Researcher: The target is a Dellaglioa protein of the polyketide cyclase / dehydrase and lipid transport family, and the binder is a nanobody, numbered sequentially along its chain.

Target: MNELLFSNTISIESSKETIALLLQNPKFLLKWVPDIIQVDPLDDQKFNIRRTDSALNKNEQLSISTENDTISYQSTGGKLEYTLSFILTSNDTKTLVEECFYLSPNNHSHLPLKLLTPIAKHAFNSNLQGLKKVIEIN

Starting design: QVQLQESGGGLVQAGGSLRLSCAASGNTFHLKVAGWYRQAPGKEREFVAGIWGRIRVYADSVKGRFTISRDNAKNTVYLQMNSLKPEDTAVYYCAAFDTETVIEYWGQGTQVTVSS

Folding the sequences together gives this model.
Amino acid sequence: MNELLFSNTISIESSKETIALLLQNPKFLLKWVPDIIQVDPLDDQKFNIRRTDSALNKNEQLSISTENDTISYQSTGGKLEYTLSFILTSNDTKTLVEECFYLSPNNHSHLPLKLLTPIAKHAFNSNLQGLKKVIEIN
Amino acid sequence: QVQLQESGGGLVQAGGSLRLSCAASGNTFHLKVAGWYRQAPGKEREFVAGIWGRIRVYADSVKGRFTISRDNAKNTVYLQMNSLKPEDTAVYYCAAFDTETVIEYWGQGTQVTVSS
């Protein structure tokens, strides 16, 4: 099945319900993911994502699903196919957000994972810090 | 045909500094990700530092001592190594990744030896 490549964790001063609602809105990605520059709906559950020219996946499709307190983005159509899951756990007035990055078993490219994994983990963690800032300002 | 050439290795006493360079030649337009890796005798190659746009990442063992940088005009990536320890002794490899072709490139390596 999907292989966990890395995970990151952050604590956000907001309810898990508020965080879940925002993560389920794909246009919200434009607010906290700096390299996403366009989000276009394809149908109810699928969205086209365009990123900056420095990205590995300049274009991809995202499908959003929710199960219990987990919001998952499944990416297809780019050079790297993956699932990014956000697991939300309430802790008093805060929510613990665990971001898990899973490689799709159907990757046709033999990506250099030893080169990419530590860089990707840090980049996703940096974006996750941005999510915290955007949510906590409001 | 991208080629990577490391330079700047050598013998240094513990506490000393070295600056490694990795010069890229050929079609380098899409080499957006670069990094340094090292391999000590009898050990696996391990990640040292990486650069992707403005993002710079370091292995825990080198944080605060090593700095990665890039000069786009010269197509060169640098590793400034300060406060060197005998444990830093290894062959250091430069790597780069072409985000269009998904091809990785590696240099031949440069030896760094840190003596007590």

How does the starting design sit?

Modeller: The structures and outcomes here are computed rather than measured, so read every effect on binding as a prediction. The nanobody covers a largely hydrophobic patch. F97 in CDR3 lies against target L56, L111, P112, L115 and L116, while V33 in CDR1 meets target L115 and L116. In CDR2, W52 and V57 touch target I119, and W52 hydrogen-bonds to the backbone of target S54.

From the framework, Y37 bonds to the backbone of target K114 and L115, and F47 rests on target P118. Back in CDR3, E100 forms a salt bridge with target K58.

Researcher: Could you help me understand how the mutation E100R affects recognition of the target?

Modeller: Recognition is predicted to suffer. The glutamate pairs with target K58, whereas the arginine variant has no reliable pose. Putting a positive charge beside that lysine probably turns attraction into repulsion.

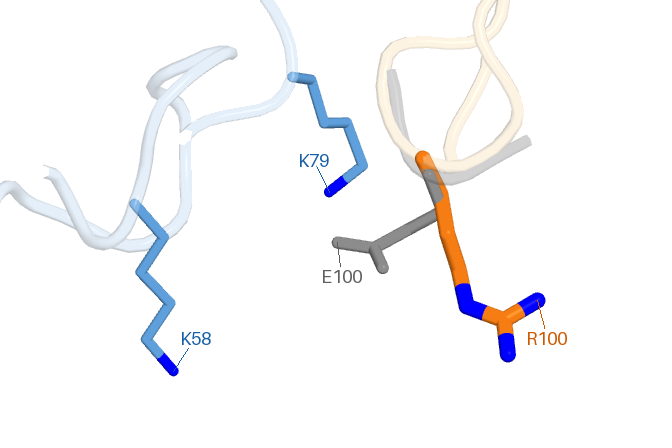
E100R with target K58 and K79, showing the old side chain in gray, the new one in orange and target residues in blue. The close-ups each come from a single predicted structure, whose polar contacts are dashed; only those that persist from model to model count as bonds in the text.

Researcher: If you tried V33F in CDR1 with G50D in CDR2, what would you anticipate for binding?

Modeller: Essentially no predicted change. The larger F33 keeps target L115 but trades target L116 for I119. D50 also presses on target I119, which glycine only grazes, while binder Y37 loses its bond to the backbone of target L115. Gains and losses may cancel, and the starting design remains the running best.

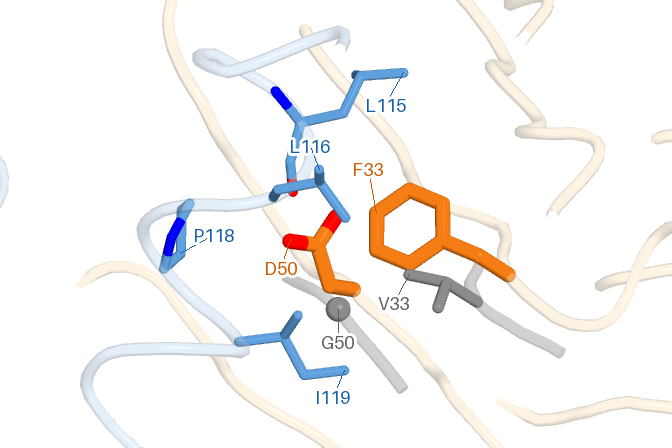
V33F and G50D with target L115, L116, P118 and I119.

Researcher: Does E104L, in CDR3, disrupt association with the target?

Modeller: Yes, modelled association is disrupted. E104 rests against target P112, and with leucine the binder cannot be placed with confidence. This position may need a side chain with some polarity, despite its nonpolar neighbour.

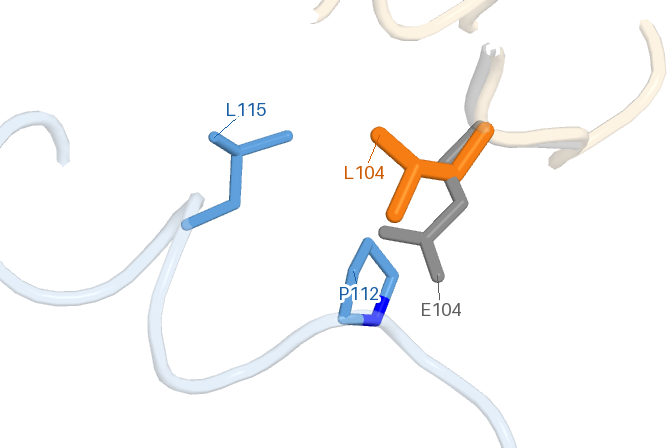
E104L with target P112 and L115.

Researcher: Quick question: do V33K and T99R together make it bind better?

Modeller: No, it is predicted to bind far worse. V33 sits against target L115 and L116, and T99 in CDR3 skims target S54, L56 and K79. No dependable pose emerges for the variant. Burying lysine among leucines could be costly, as could bringing arginine near a lysine, but the effects cannot be separated.

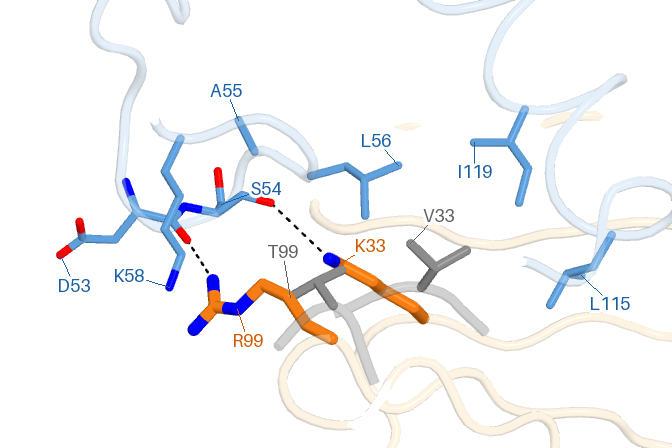
V33K and T99R with target D53, S54, A55, L56, K58, L115 and I119.

Researcher: If we swap in I55E, in CDR2, does the binder hold on any differently?

Modeller: Yes, its predicted hold weakens. Isoleucine brushes target H122 and A123, while glutamate finds no lasting partner. Even light nonpolar contact with this helix may be useful.

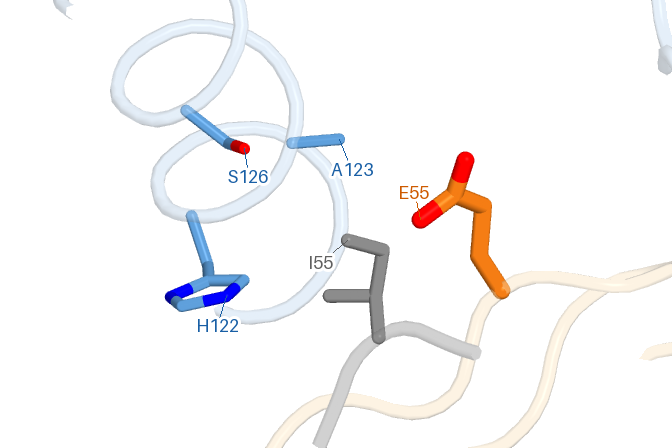
I55E with target H122, A123 and S126.

Researcher: I wonder what G50Y does to recognition.

Modeller: Computed recognition suffers. Tyrosine leans on target I119, which glycine hardly reaches, but binder V57 loses its contact with that same residue. The ring may simply crowd out a neighbour.

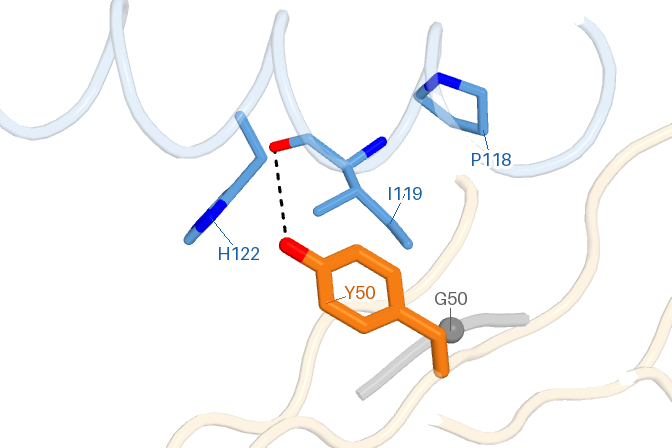
G50Y with target P118, I119 and H122.

Researcher: What would you anticipate from F97L with V102G, both in CDR3?

Modeller: A decline in predicted binding. F97 spans the target's leucine cluster and P112, and V102 touches target L111. Shrinking both probably leaves that surface poorly covered, though the variant's placement is too uncertain to show it.

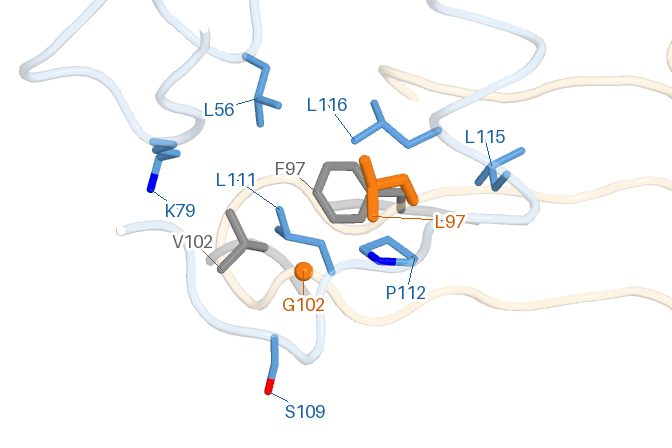
F97L and V102G with target L56, K79, S109, L111, P112, L115 and L116.

Researcher: Does V57K with E104D disrupt association?

Modeller: Yes, severely, according to the prediction. V57 lies against target I119 and H122, and E104 against target P112; their replacements have no trustworthy pose. Lysine brings charge to a partly nonpolar contact and aspartate has less reach than glutamate, so either could contribute.

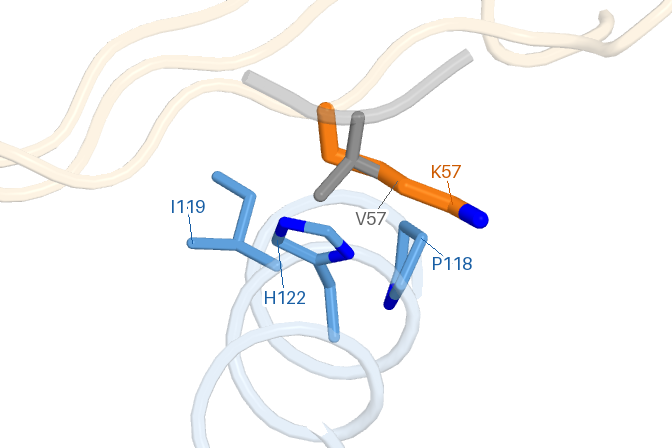
V57K with target P118, I119 and H122.

Researcher: Does R56T with E104L make it bind better?

Modeller: No, it is expected to bind worse. R56 in CDR2 only grazes target H122, E104 meets target P112, and the variant's pose is unresolved. E104L is unfavorable alone, so this says little about threonine. The running best is still the starting design.

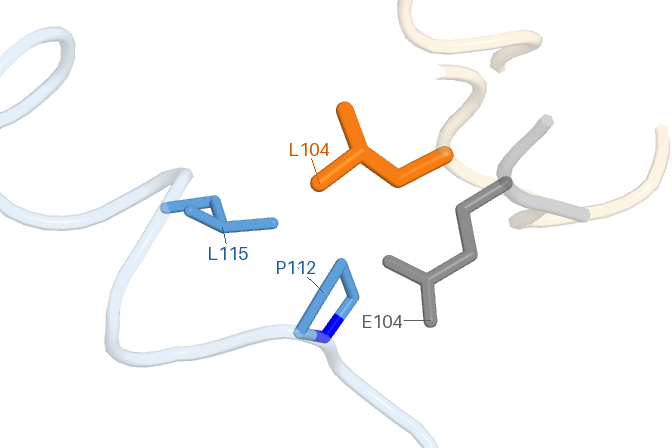
E104L with target P112 and L115.

Researcher: If we swap in R54N and Y58E, both in CDR2, does the hold change?

Modeller: Yes, it is predicted to hold on better, and this becomes the running best. Neither arginine nor asparagine at 54 has a consistent target contact here. E58 just reaches target H122, where tyrosine has no regular partner, and binder V57 loses target I119. These contacts don't explain the gain.

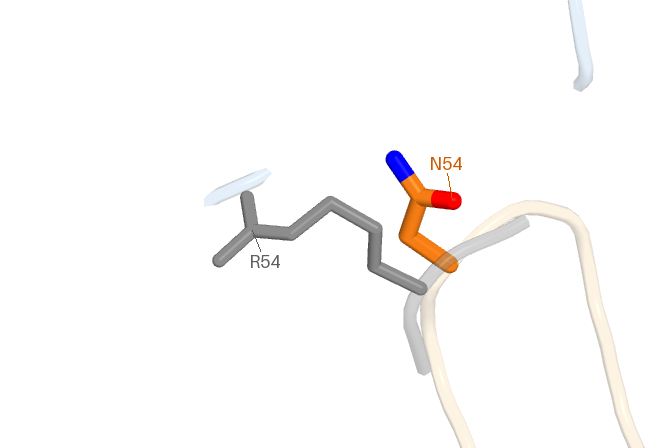
R54N, with the old binder laid onto the new pose and no target residue close enough to draw.

Researcher: On that design, how does W52G with Y105P affect recognition?

Modeller: Predicted recognition suffers badly. W52 bonds to the backbone of target S54 and covers target L56 and I119, while Y105 in CDR3 skims target L115. The variant has no convincing placement. Glycine removes a broad ring and proline constrains the backbone, and either might unsettle the interface.

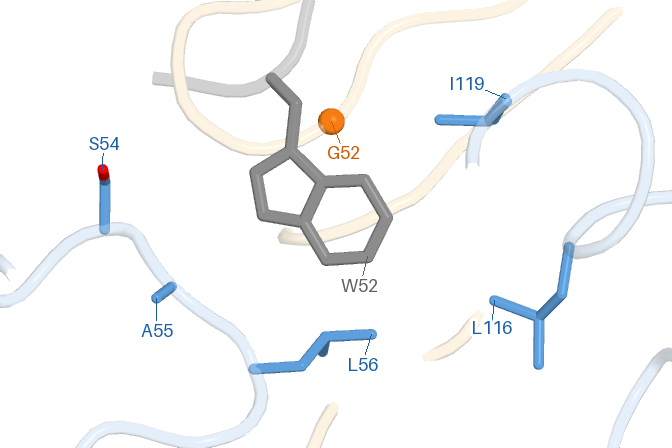
W52G with target S54, A55, L56, L116 and I119.

Researcher: If you tried F97N, what would you anticipate?

Modeller: A decline in modelled binding. Phenylalanine here contacts target L56, P112 and L116, of which asparagine keeps only P112. Around target L115, binder V33 gains packing and E104 gains a bond to its backbone, while framework W106 loses contact. A small polar amide seems a poor substitute for a ring among leucines.

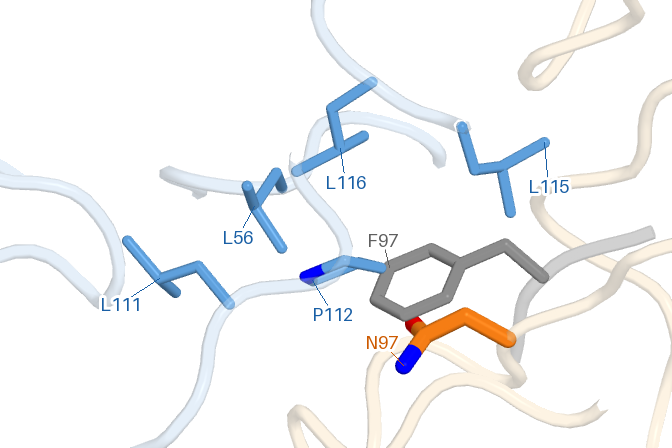
F97N with target L56, L111, P112, L115 and L116.

Researcher: Does E104H disrupt association?

Modeller: No, predicted association is promoted, and H104 joins N54 and E58 in the running best. Histidine keeps glutamate's contact with target P112 and adds target L115. Its ring may offer a packing face while staying polar, which would fit leucine's poorer result here.

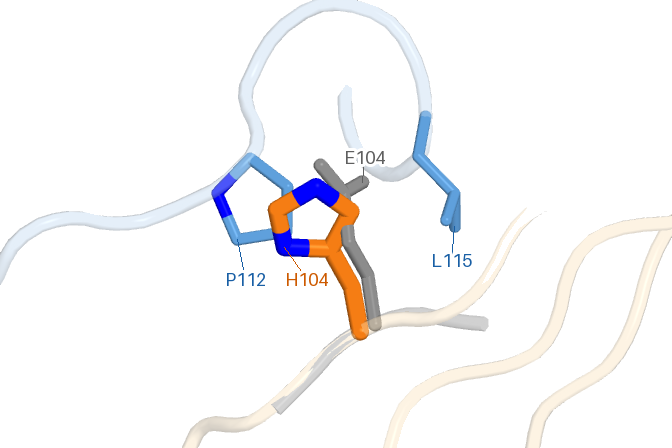
E104H with target P112 and L115.

Researcher: Quick question: does F97E make it bind better?

Modeller: No, computed binding is far worse. F97 nestles among target L56, L111, P112 and L116, and the glutamate variant cannot be reliably positioned. A carboxylate there would probably have to shed water with no opposite charge to compensate.

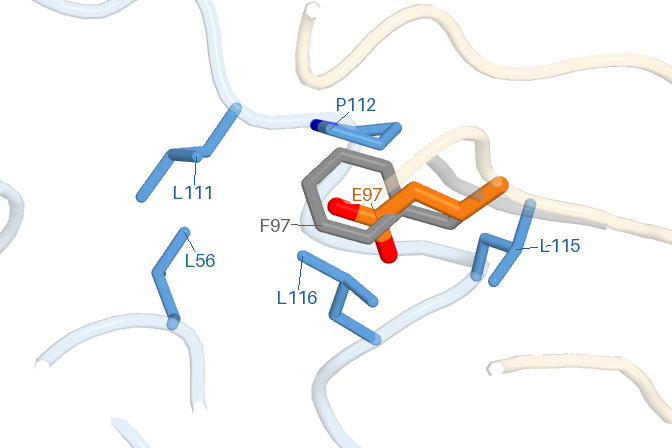
F97E laid onto the earlier design's pose, with target L56, L111, P112, L115 and L116.

Researcher: If we swap in F97W and V102W, does it hold on any differently?

Modeller: Yes, the predicted hold improves, and both enter the running best. W97 keeps target P112 and L116, gives up target L56 and L111, and gains target L115 and I119. Where V102 only brushes target L111, W102 lies against target L56, K79, L80, L111 and L116 and hydrogen-bonds to that lysine's backbone. The large rings appear to share the hydrophobic patch, though neither can be credited alone.

Elsewhere, binder K32 gains bonds to the backbone of target D53 and A55, and binder V33 reaches target L56. Binder W52 and T99 lose their hydrogen bonds to target S54 and K79 respectively, and binder A95 leaves target L115.

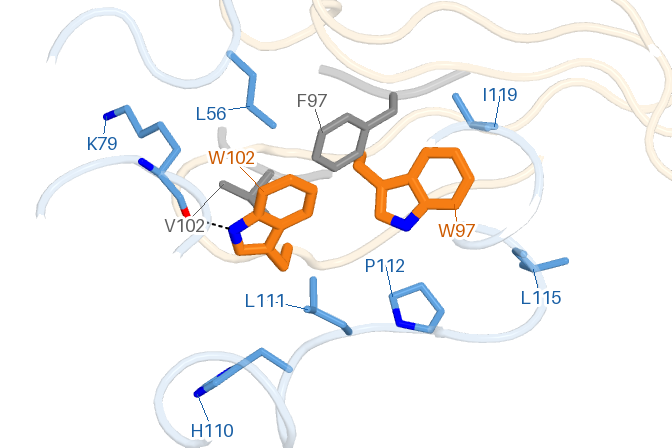
F97W and V102W with target L56, K79, H110, L111, P112, L115 and I119.

Researcher: Could you help me understand the effect of K32I, in CDR1, on recognition?

Modeller: Modelled recognition improves, making this the running best. Isoleucine gives up lysine's bonds to the backbone of target D53 and A55, keeps target S54 and adds target L56. Binder N54 also loses a hydrogen bond to target S54. Nonpolar packing may be worth more here than bonds for which water competes.

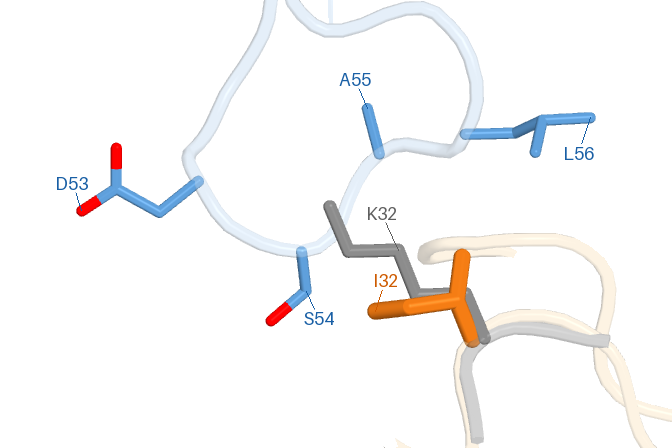
K32I with target D53, S54, A55 and L56.

Researcher: What would you anticipate from T99G, in CDR3?

Modeller: A steep decline in predicted binding. Threonine rests on target L56, whereas glycine merely skims target K79. Binder N54 regains its bond to target S54, but binder I32 loses that serine and H104 loses target L115. Glycine may loosen the loop, spreading the damage beyond its own position.

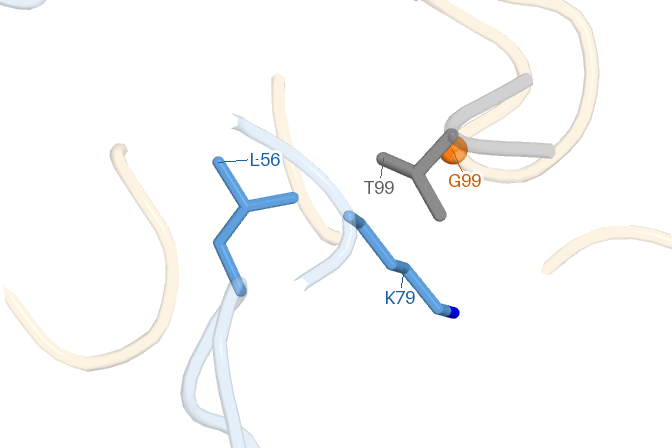
T99G with target L56 and K79.

Researcher: Which design is best overall?

Modeller: The one carrying K32I, R54N, Y58E, F97W, V102W and E104H. It is predicted to bind far better than the start, with a confidently modelled interface.

Final design: QVQLQESGGGLVQAGGSLRLSCAASGNTFHLIVAGWYRQAPGKEREFVAGIWGNIRVEADSVKGRFTISRDNAKNTVYLQMNSLKPEDTAVYYCAAWDTETWIHYWGQGTQVTVSS

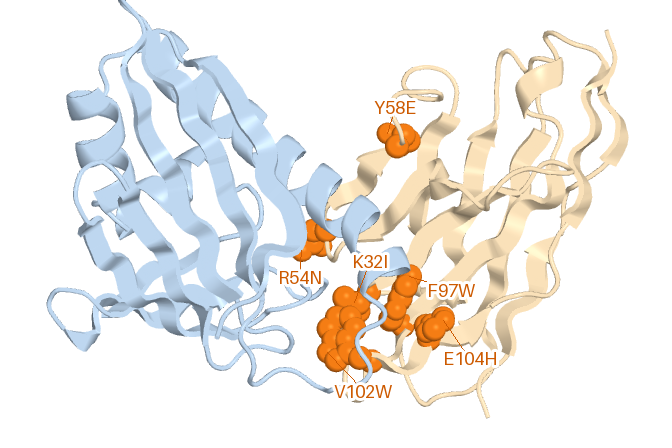
The whole final complex, with the target pale blue, the binder pale orange and side chains that differ from the start as orange spheres.

Researcher: So what does this target want from a binder?

Modeller: The predictions favor broad aromatic coverage of its hydrophobic patch. Binder W97 and W102 together cover target L56, L80, L111, P112, L115, L116 and I119, and binder W52 extends that coverage to target A120, A123 and F124. They also favor branched side chains against target L56, as with I32 and T99, and a polar ring, H104, beside target P112 and L115. Framework Y37, F47 and W106, with nonpolar I55 and V57, line the target's helical surface.

Polar contacts border this core. In the final model, binder E100 forms a salt bridge with target K79, and N54 hydrogen-bonds to target D35 and T52, though N54's benefit is seen only together with E58.

The predictions disfavor asparagine or glutamate at binder position 97, arginine at 100, leucine at 104, glutamate at 55, tyrosine at 50 and glycine at 99. Lysine at 33 or 57 and glycine at 52 or 102 also look risky, although that evidence comes only from paired mutations.